The target is a protein from Pseudoalteromonas that contains a tyrosine-specific protein phosphatase domain; the sequence used here may represent only one domain of it.

Target sequence: MTTHPFDKLQTESGYTFFLTPCPGTKGVALFSSLKQLKEANVAGVITLMSDEELIQSGVTGLEAGCASVELFWWQFPISDDGIPTEVFKRRWHKHLQHILHVITQGKTVAVHSKGGSGRTCLMIGLLLLALGHTKAQSRQLVSRVWPNALNNPHQSQFFECF

The starting design is an 81-residue minibinder with this sequence: SDYITFRQLDEAIEGSPLPEVVRRPAKSRRERQKRISNLEFLIEQAEFEAAEAAGGDSEAARRALRRREVALEALRRVREQ

Structure prediction before any mutation:
Amino acid sequence: MTTHPFDKLQTESGYTFFLTPCPGTKGVALFSSLKQLKEANVAGVITLMSDEELIQSGVTGLEAGCASVELFWWQFPISDDGIPTEVFKRRWHKHLQHILHVITQGKTVAVHSKGGSGRTCLMIGLLLLALGHTKAQSRQLVSRVWPNALNNPHQSQFFECF
Amino acid sequence: SDYITFRQLDEAIEGSPLPEVVRRPAKSRRERQKRISNLEFLIEQAEFEAAEAAGGDSEAARRALRRREVALEALRRVREQ
Repeated sequence: MTTHPFDKLQTESGYTFFLTPCPGTKGVALFSSLKQLKEANVAGVITLMSDEELIQSGVTGLEAGCASVELFWWQFPISDDGIPTEVFKRRWHKHLQHILHVITQGKTVAVHSKGGSGRTCLMIGLLLLALGHTKAQSRQLVSRVWPNALNNPHQSQFFECF
Repeated sequence: SDYITFRQLDEAIEGSPLPEVVRRPAKSRRERQKRISNLEFLIEQAEFEAAEAAGGDSEAARRALRRREVALEALRRVREQ
């Protein structure tokens, strides 16, 4: 059986994140990918891909699929190697408290882009700030698992100014 | 939300029409693609559930197979739009 790949960050305060490539694009079909994430204690999925990227990747059923297997789904588009825009900020304001509640109840949130770690590490870093970590602590935590996290200068600057 | 669910497919199994979201023309190519991907997901899920139930719960297996059949019909209709 082929497994959907992911990396795991677990903090000393008990917060858990998966960093994963897009479900349904790594040799595991979309249903099987989401089922495997759910079985690994994921309660919600954060998608950083735009609708156009989801179309190009053939996974436009991601929202409906998450609903069907009882995963929360949130979309926060960030362009590849980009920084958050006004769309991101509005969705952050709307959804942050629900995401934090899931994490503080001991459930895992999976964060994905297409296949890379750049914008995904940025998002996890921002969530760690929202959970009460300092910028230095947040960088240290993300870099512990993903050593090249936040190496993009624009993403690093956005993170420091957040 | 505008996505297709097993609850809606169950109603069609019992003699109701397919869900309105399947019967009405999609407003755009993007919406049609979302319906296709949605239905493909439900078919895979129903196939998995039918296989899981085949060894013990015959009513669950039959329900999963009927869900698969209705989802396949819905998919054919959406593809013809």

The site spans helical target residues, including L30, F31, S32, D51, E52, I55 and several from E63 to V69, and a loop carrying T60 and G61. The binder meets it mainly through its second helix, from R30 to F48, with Y3 contributing from a loop near the N-terminus. All structures and effects described here are predictions from a structural model and have not been verified by experiment. Mutations always refer to the binder, and each variant is built from and compared with the best design so far.

If the binder takes on A26->P, N38->T and Q45->K, its engagement with the target will likely be enhanced. K45 keeps the glutamine's contact with target F31 and its hydrogen bond to S68, and adds a bond to the S68 backbone. T38 settles against target A64, which the asparagine only grazed, while position 26 stays out of steady contact. Binder R30 and K34 gain salt bridges to target D51 and E63, although binder D2 now lies near the like-charged E63 and F41 loses touch with target V69. The added polar contacts may explain the gain, but no single mutation can be credited. All three are carried forward.

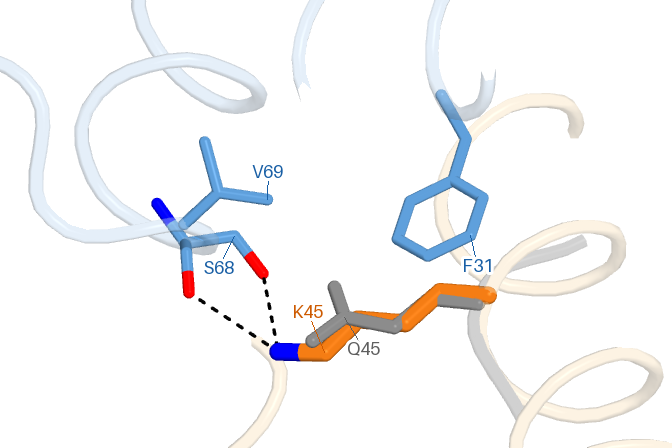
Q45->K beside target F31, S68 and V69, with the old side chain in gray, the new one in orange and target residues in blue. Throughout, dashed lines are the polar contacts of just the one model drawn; a bond that most other predictions lack is treated as absent in the text.

The combination of E44->F, K45->V and F48->V is evaluated next, and the predicted effect on binding is strongly unfavorable. The model cannot place this variant reliably. E44 had hydrogen-bonded to the backbone of target F31 and S32 and to the S32 side chain, and K45 to S68. Neither phenylalanine nor valine can replace those bonds, and V48 offers less surface to target F31 and K35.

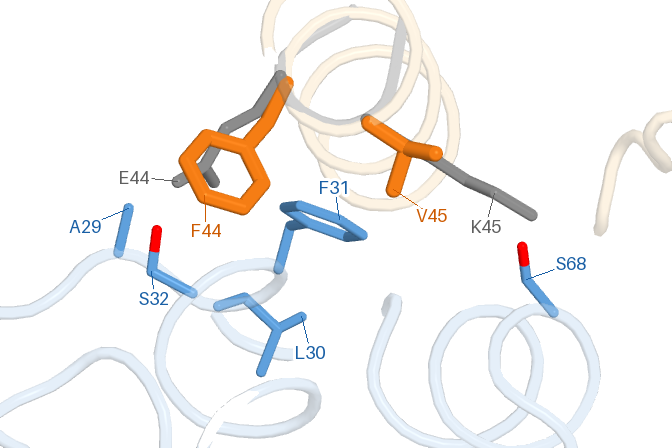
E44->F and K45->V overlaid on the earlier pose, with target A29 to S32 and S68.

The model suggests that K34->R, T38->R and E44->K leave affinity far lower than before, with no dependable binding mode. R34 could in principle keep the salt bridge to target E63, but R38 puts a long, charged side chain where a small one met A64. K44 also replaces a hydrogen-bond acceptor with a donor, probably a poor partner for the backbone NH groups around target F31 and S32.

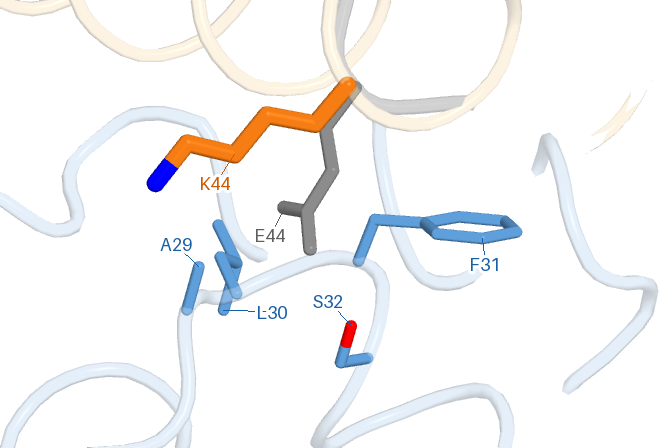
E44->K overlaid on the earlier pose, with target A29, L30, F31 and S32.

With Y3->K, F6->Y and F41->D, engagement will likely be severely impaired. No convincing complex emerges. The F41 ring had rested among target L30, F31, G65 and S68, where aspartate would bury a charge and fill much less space. The Y3 ring, which lay against target E63 and A64, is also gone; F6 had no stable contact to lose.

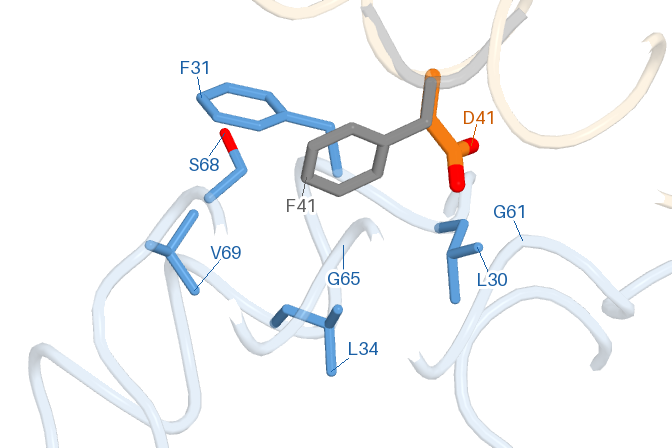
F41->D overlaid on the earlier pose, among target L30, F31, L34, G65 and S68.

For Y3->M, S37->N and F41->R, the computed verdict is strongly unfavorable, and the binder's position becomes uncertain. Arginine is large, but its charge seems ill suited to the mostly nonpolar surface that held F41. S37 had hydrogen-bonded to the backbone of target T60 and G61, a close approach that may leave little room for asparagine. Methionine also removes the ring at position 3.

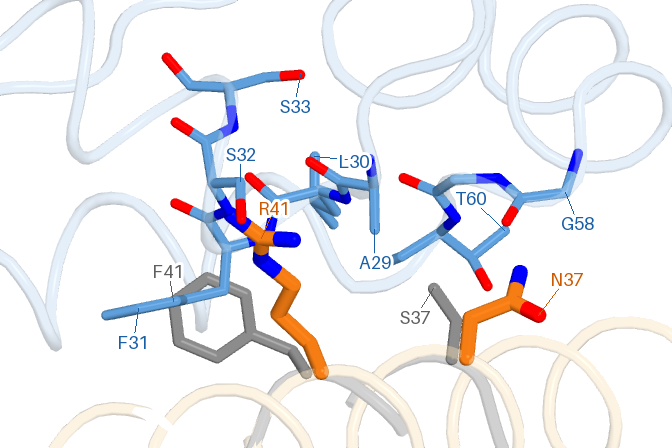
F41->R and S37->N overlaid on the earlier pose, with target A29 to S33 and G58 to T60.

The model suggests that S37->E, T38->A and K45->F lower affinity greatly. The binder adopts a different pose, in which E37 and A38 make no lasting contact, so their predecessors' contacts with target T60, G61 and A64 are lost. F45 lies against target L30, F31, A64 and G65, much of the surface that F41 had occupied. This new nonpolar contact apparently does not compensate for leaving the original arrangement.

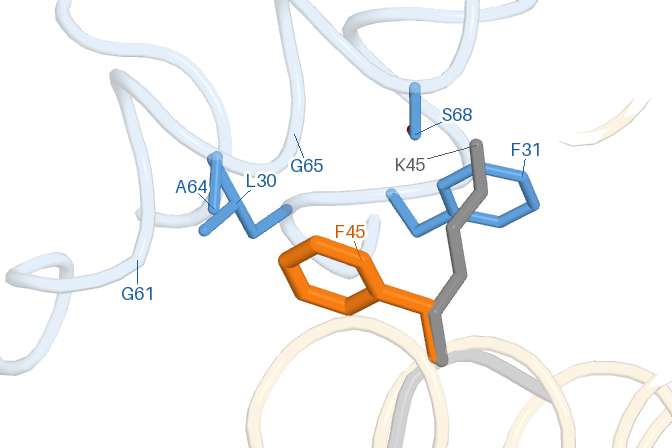
K45->F near target L30, F31, A64 and G65, with the previous binder superimposed on the variant's pose.

If the binder takes on Q33->V, F41->H and F48->Q, its engagement will likely be much weaker, and the model settles on no clear placement. Histidine retains a ring at position 41 but is smaller and more polar than phenylalanine, while glutamine makes position 48 polar too. Both changes could weaken the cover over target F31. Q33 bonded to target T60 through backbone, so the effect of valine is harder to judge.

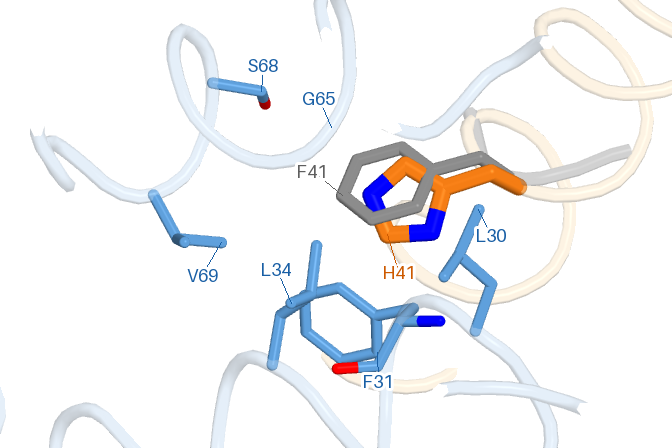
F41->H overlaid on the earlier pose, among target L30, F31, L34, G65, S68 and V69.

Evaluation of Y3->W, K34->S and K45->Y gives a strongly unfavorable binding prediction, without a trustworthy pose. Serine cannot reproduce the K34 salt bridge to target E63. Tyrosine is unlikely to match the geometry of the K45 hydrogen bonds to S68, and tryptophan adds bulk beside target E63 and A64. Any of these could contribute.

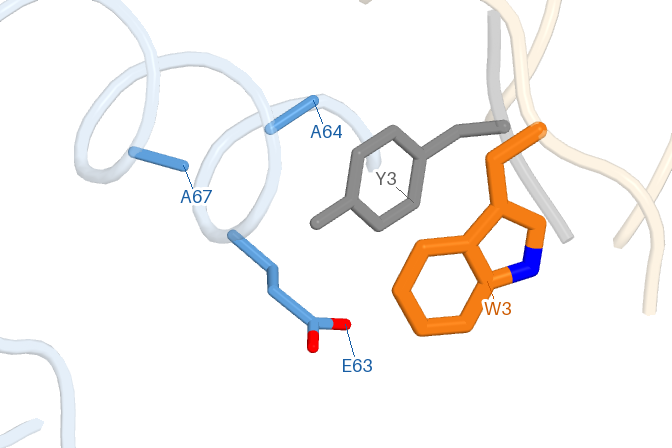
Y3->W overlaid on the earlier pose, beside target E63, A64 and A67.

According to the model, F6->M, R29->K and L42->V leave affinity far below that of the best design so far. The complex is no longer well defined, although F6 had no steady contact and R29 and L42 only brushed target I55 and S68, respectively. The contacts do not explain this result; an effect on the binder's own fold is possible.

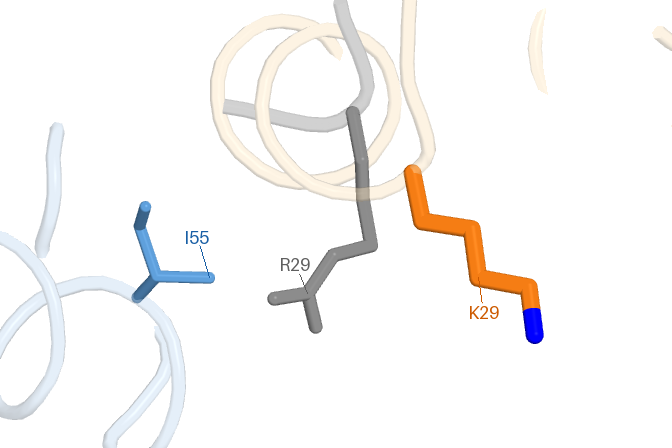
R29->K beside target I55.

Introducing Y3->R, L42->E and K45->Q will likely impair engagement severely, and no reliable placement is found. Glutamine at position 45 bonded to target S68 in the starting design, so its return alone seems an incomplete explanation. The variant also loses the aromatic ring against target E63 and A64 and places a negative charge at position 42, on the edge of the interface.

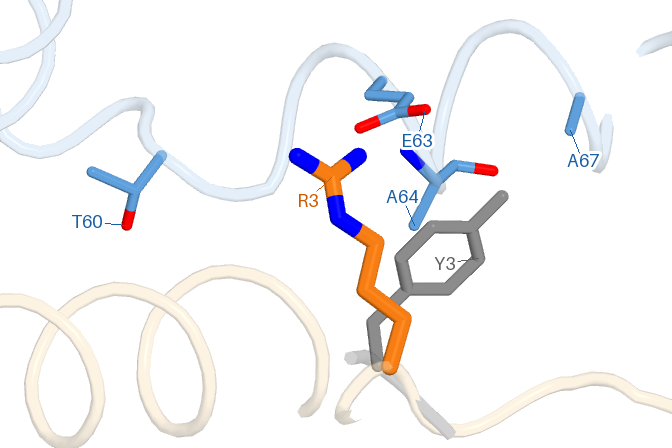
Y3->R overlaid on the earlier pose, with target T60, E63, A64 and A67.

For R30->Y, K45->R and F48->L, the predicted effect on binding is favorable. Y30 gives up the salt bridge to target D51 but stays against D51 and I55 and extends to T60, suggesting that a broad ring suits this surface. R45 retains contact with target F31 and a hydrogen bond to S68, though not the backbone bond. L48 keeps F31 and loses K35. Binder E44 gains contact with target A29 and a hydrogen bond to the L30 backbone. The individual contributions cannot be separated, and all three mutations enter the new best design so far.

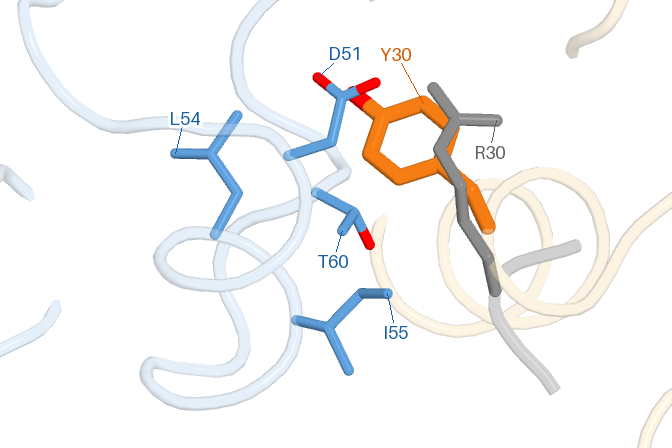
R30->Y beside target D51, L54, I55 and T60.

The model suggests that F6->Y, Q33->I and R45->F leave affinity far lower, with the binding mode unresolved. Phenylalanine might still meet target F31, but it cannot supply the R45 hydrogen bond to S68. Isoleucine introduces a branched side chain where the binder approaches target T60, and position 6 had only a marginal contact with S68.

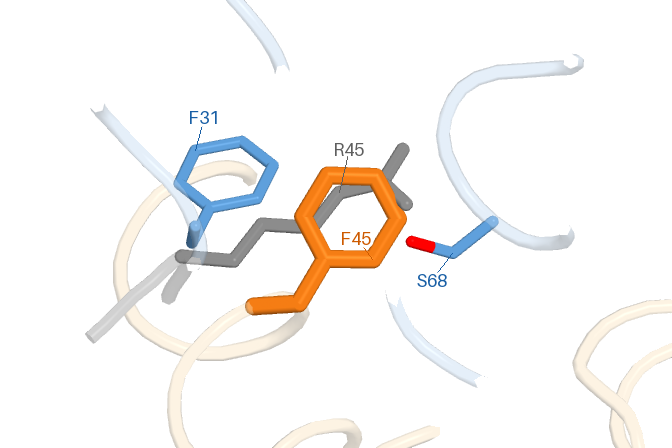
R45->F beside target F31 and S68.

If the binder takes on K34->E, E44->K and R45->Q, its engagement will likely deteriorate sharply. The model finds no credible pose. E34 would face target E63 with a like charge in place of a salt bridge. K44 would forfeit the carboxylate that bonds to the backbone of target L30, F31 and S32. These two reversals seem likelier causes than Q45, which can still form hydrogen bonds.

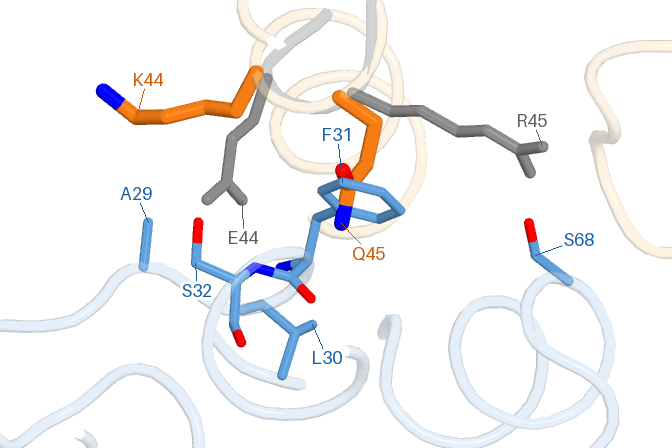
E44->K and R45->Q overlaid on the earlier pose, with target A29 to S32 and S68.

The set Y3->L, Y30->W and K34->L is assessed as strongly unfavorable for predicted binding, and its placement is uncertain. Leucine at position 34 cannot pair with the charge of target E63, and leucine at position 3 removes the ring beside that same residue. Tryptophan may also fit less well than tyrosine among target D51, I55 and T60.

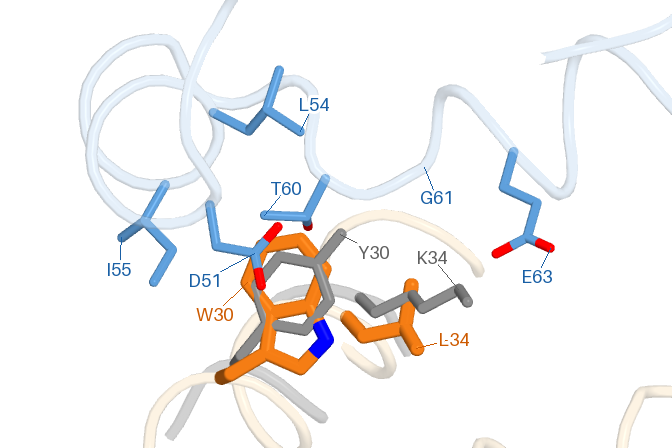
Y30->W and K34->L with target D51, L54, I55, T60, G61 and E63.

Modelled affinity falls steeply with Y3->V, Y30->V and E44->Q, and no well-supported complex remains. The valines probably cannot span the surfaces covered by the tyrosines, at target E63 and A64 and at D51, I55 and T60. Glutamine preserves the length of E44 but lacks its charge and one acceptor oxygen, which could weaken the bonds to target L30, F31 and S32.

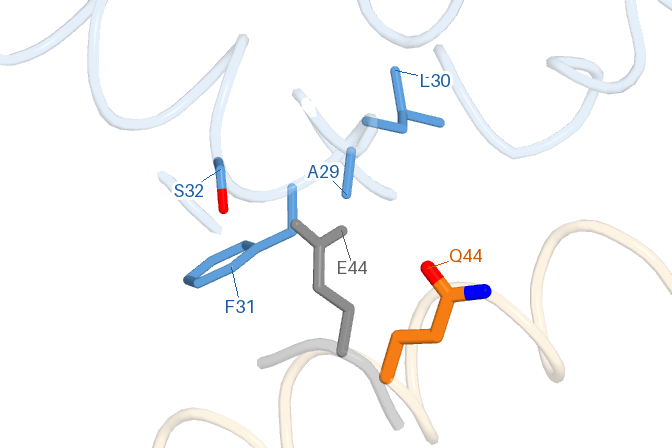
E44->Q beside target A29, L30, F31 and S32.

With K34->Q, E44->A and L48->Y, engagement will likely be greatly impaired. The binder shifts to another pose, where Q34 and A44 have no sustained contacts. Y48 leaves target F31 to lie against R91 and hydrogen-bond to H95, outside the original site. Removing both the salt bridge to target E63 and the bonds around S32 plausibly releases the helix from its former position.

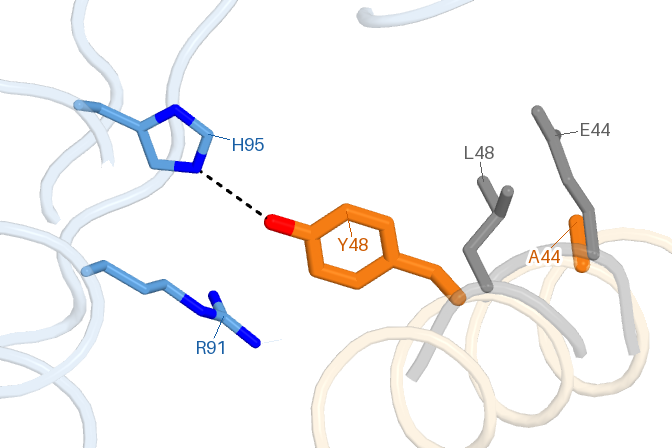
E44->A and L48->Y with target R91 and H95, the previous binder superimposed on the variant's pose.

The computed assessment of F41->E, E44->A and E80->R is strongly unfavorable, and the model cannot position the binder with confidence. Glutamate brings a charge to the surface around target L30 and F31, while alanine removes the neighboring side-chain hydrogen bonds. E80, in the binder's third helix, had no steady target contact, so the two interface mutations are the more likely causes.

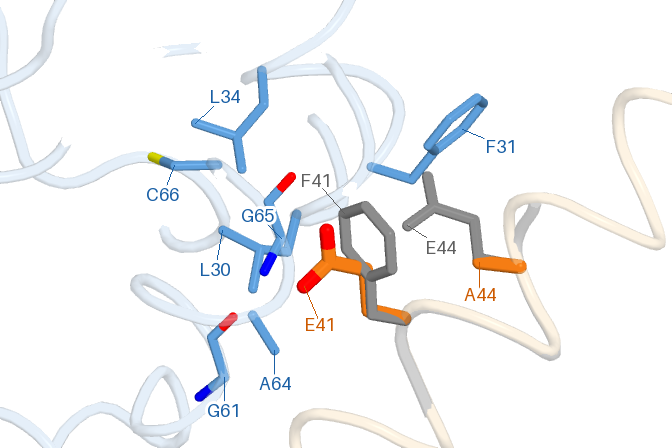
F41->E and E44->A overlaid on the earlier pose, with target L30, F31, L34, G61 and A64 to C66.

The model suggests that R29->K, K34->R and R45->L leave affinity much lower than before, again without a dependable pose. Leucine removes the hydrogen bond to target S68. The other two mutations conserve charge but alter reach and geometry, which could disturb the salt bridges from binder R29 to target E52 and from K34 to E63.

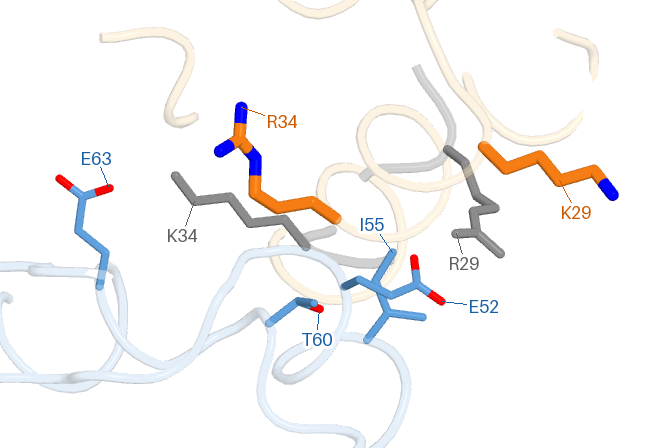
K34->R and R29->K with target E52, I55, T60 and E63.

The best design overall differs from the start by A26->P, R30->Y, N38->T, Q45->R and F48->L. It is predicted to bind far better than the starting design, and its interface is modelled with confidence.

Final sequence: SDYITFRQLDEAIEGSPLPEVVRRPPKSRYERQKRISTLEFLIERAELEAAEAAGGDSEAARRALRRREVALEALRRVREQ

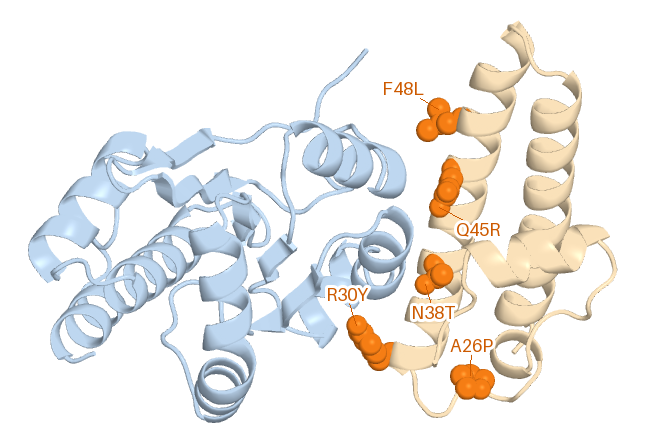
The final complex, with the target in pale blue, the binder in pale orange and side chains that differ from the start as orange spheres.

Because every variant combines several mutations, the preferences at individual positions remain inferences. The predictions favor a helix that surrounds target F31 with phenylalanine at binder position 41, glutamate at 44, a long hydrogen-bond donor such as arginine or lysine at 45, and a nonpolar residue such as leucine at 48. E44 bonds to the target backbone from L30 to S32, and position 45 bonds to S68. Further along the site, they favor small polar side chains, S37 against the target's T60 and G61 loop and T38 against A64. K34 and R29 pair with target E63 and E52, while Y30 covers D51, I55 and T60 and Y3 covers E63 and A64.

The predictions disfavor combinations that put a charged or polar residue at position 41, replace the carboxylate at 44, exchange the donor at 45 for a hydrophobic or aromatic side chain, enlarge position 37, or replace K34 or Y3. Even conservative changes at the edge of the interface can accompany a large predicted loss.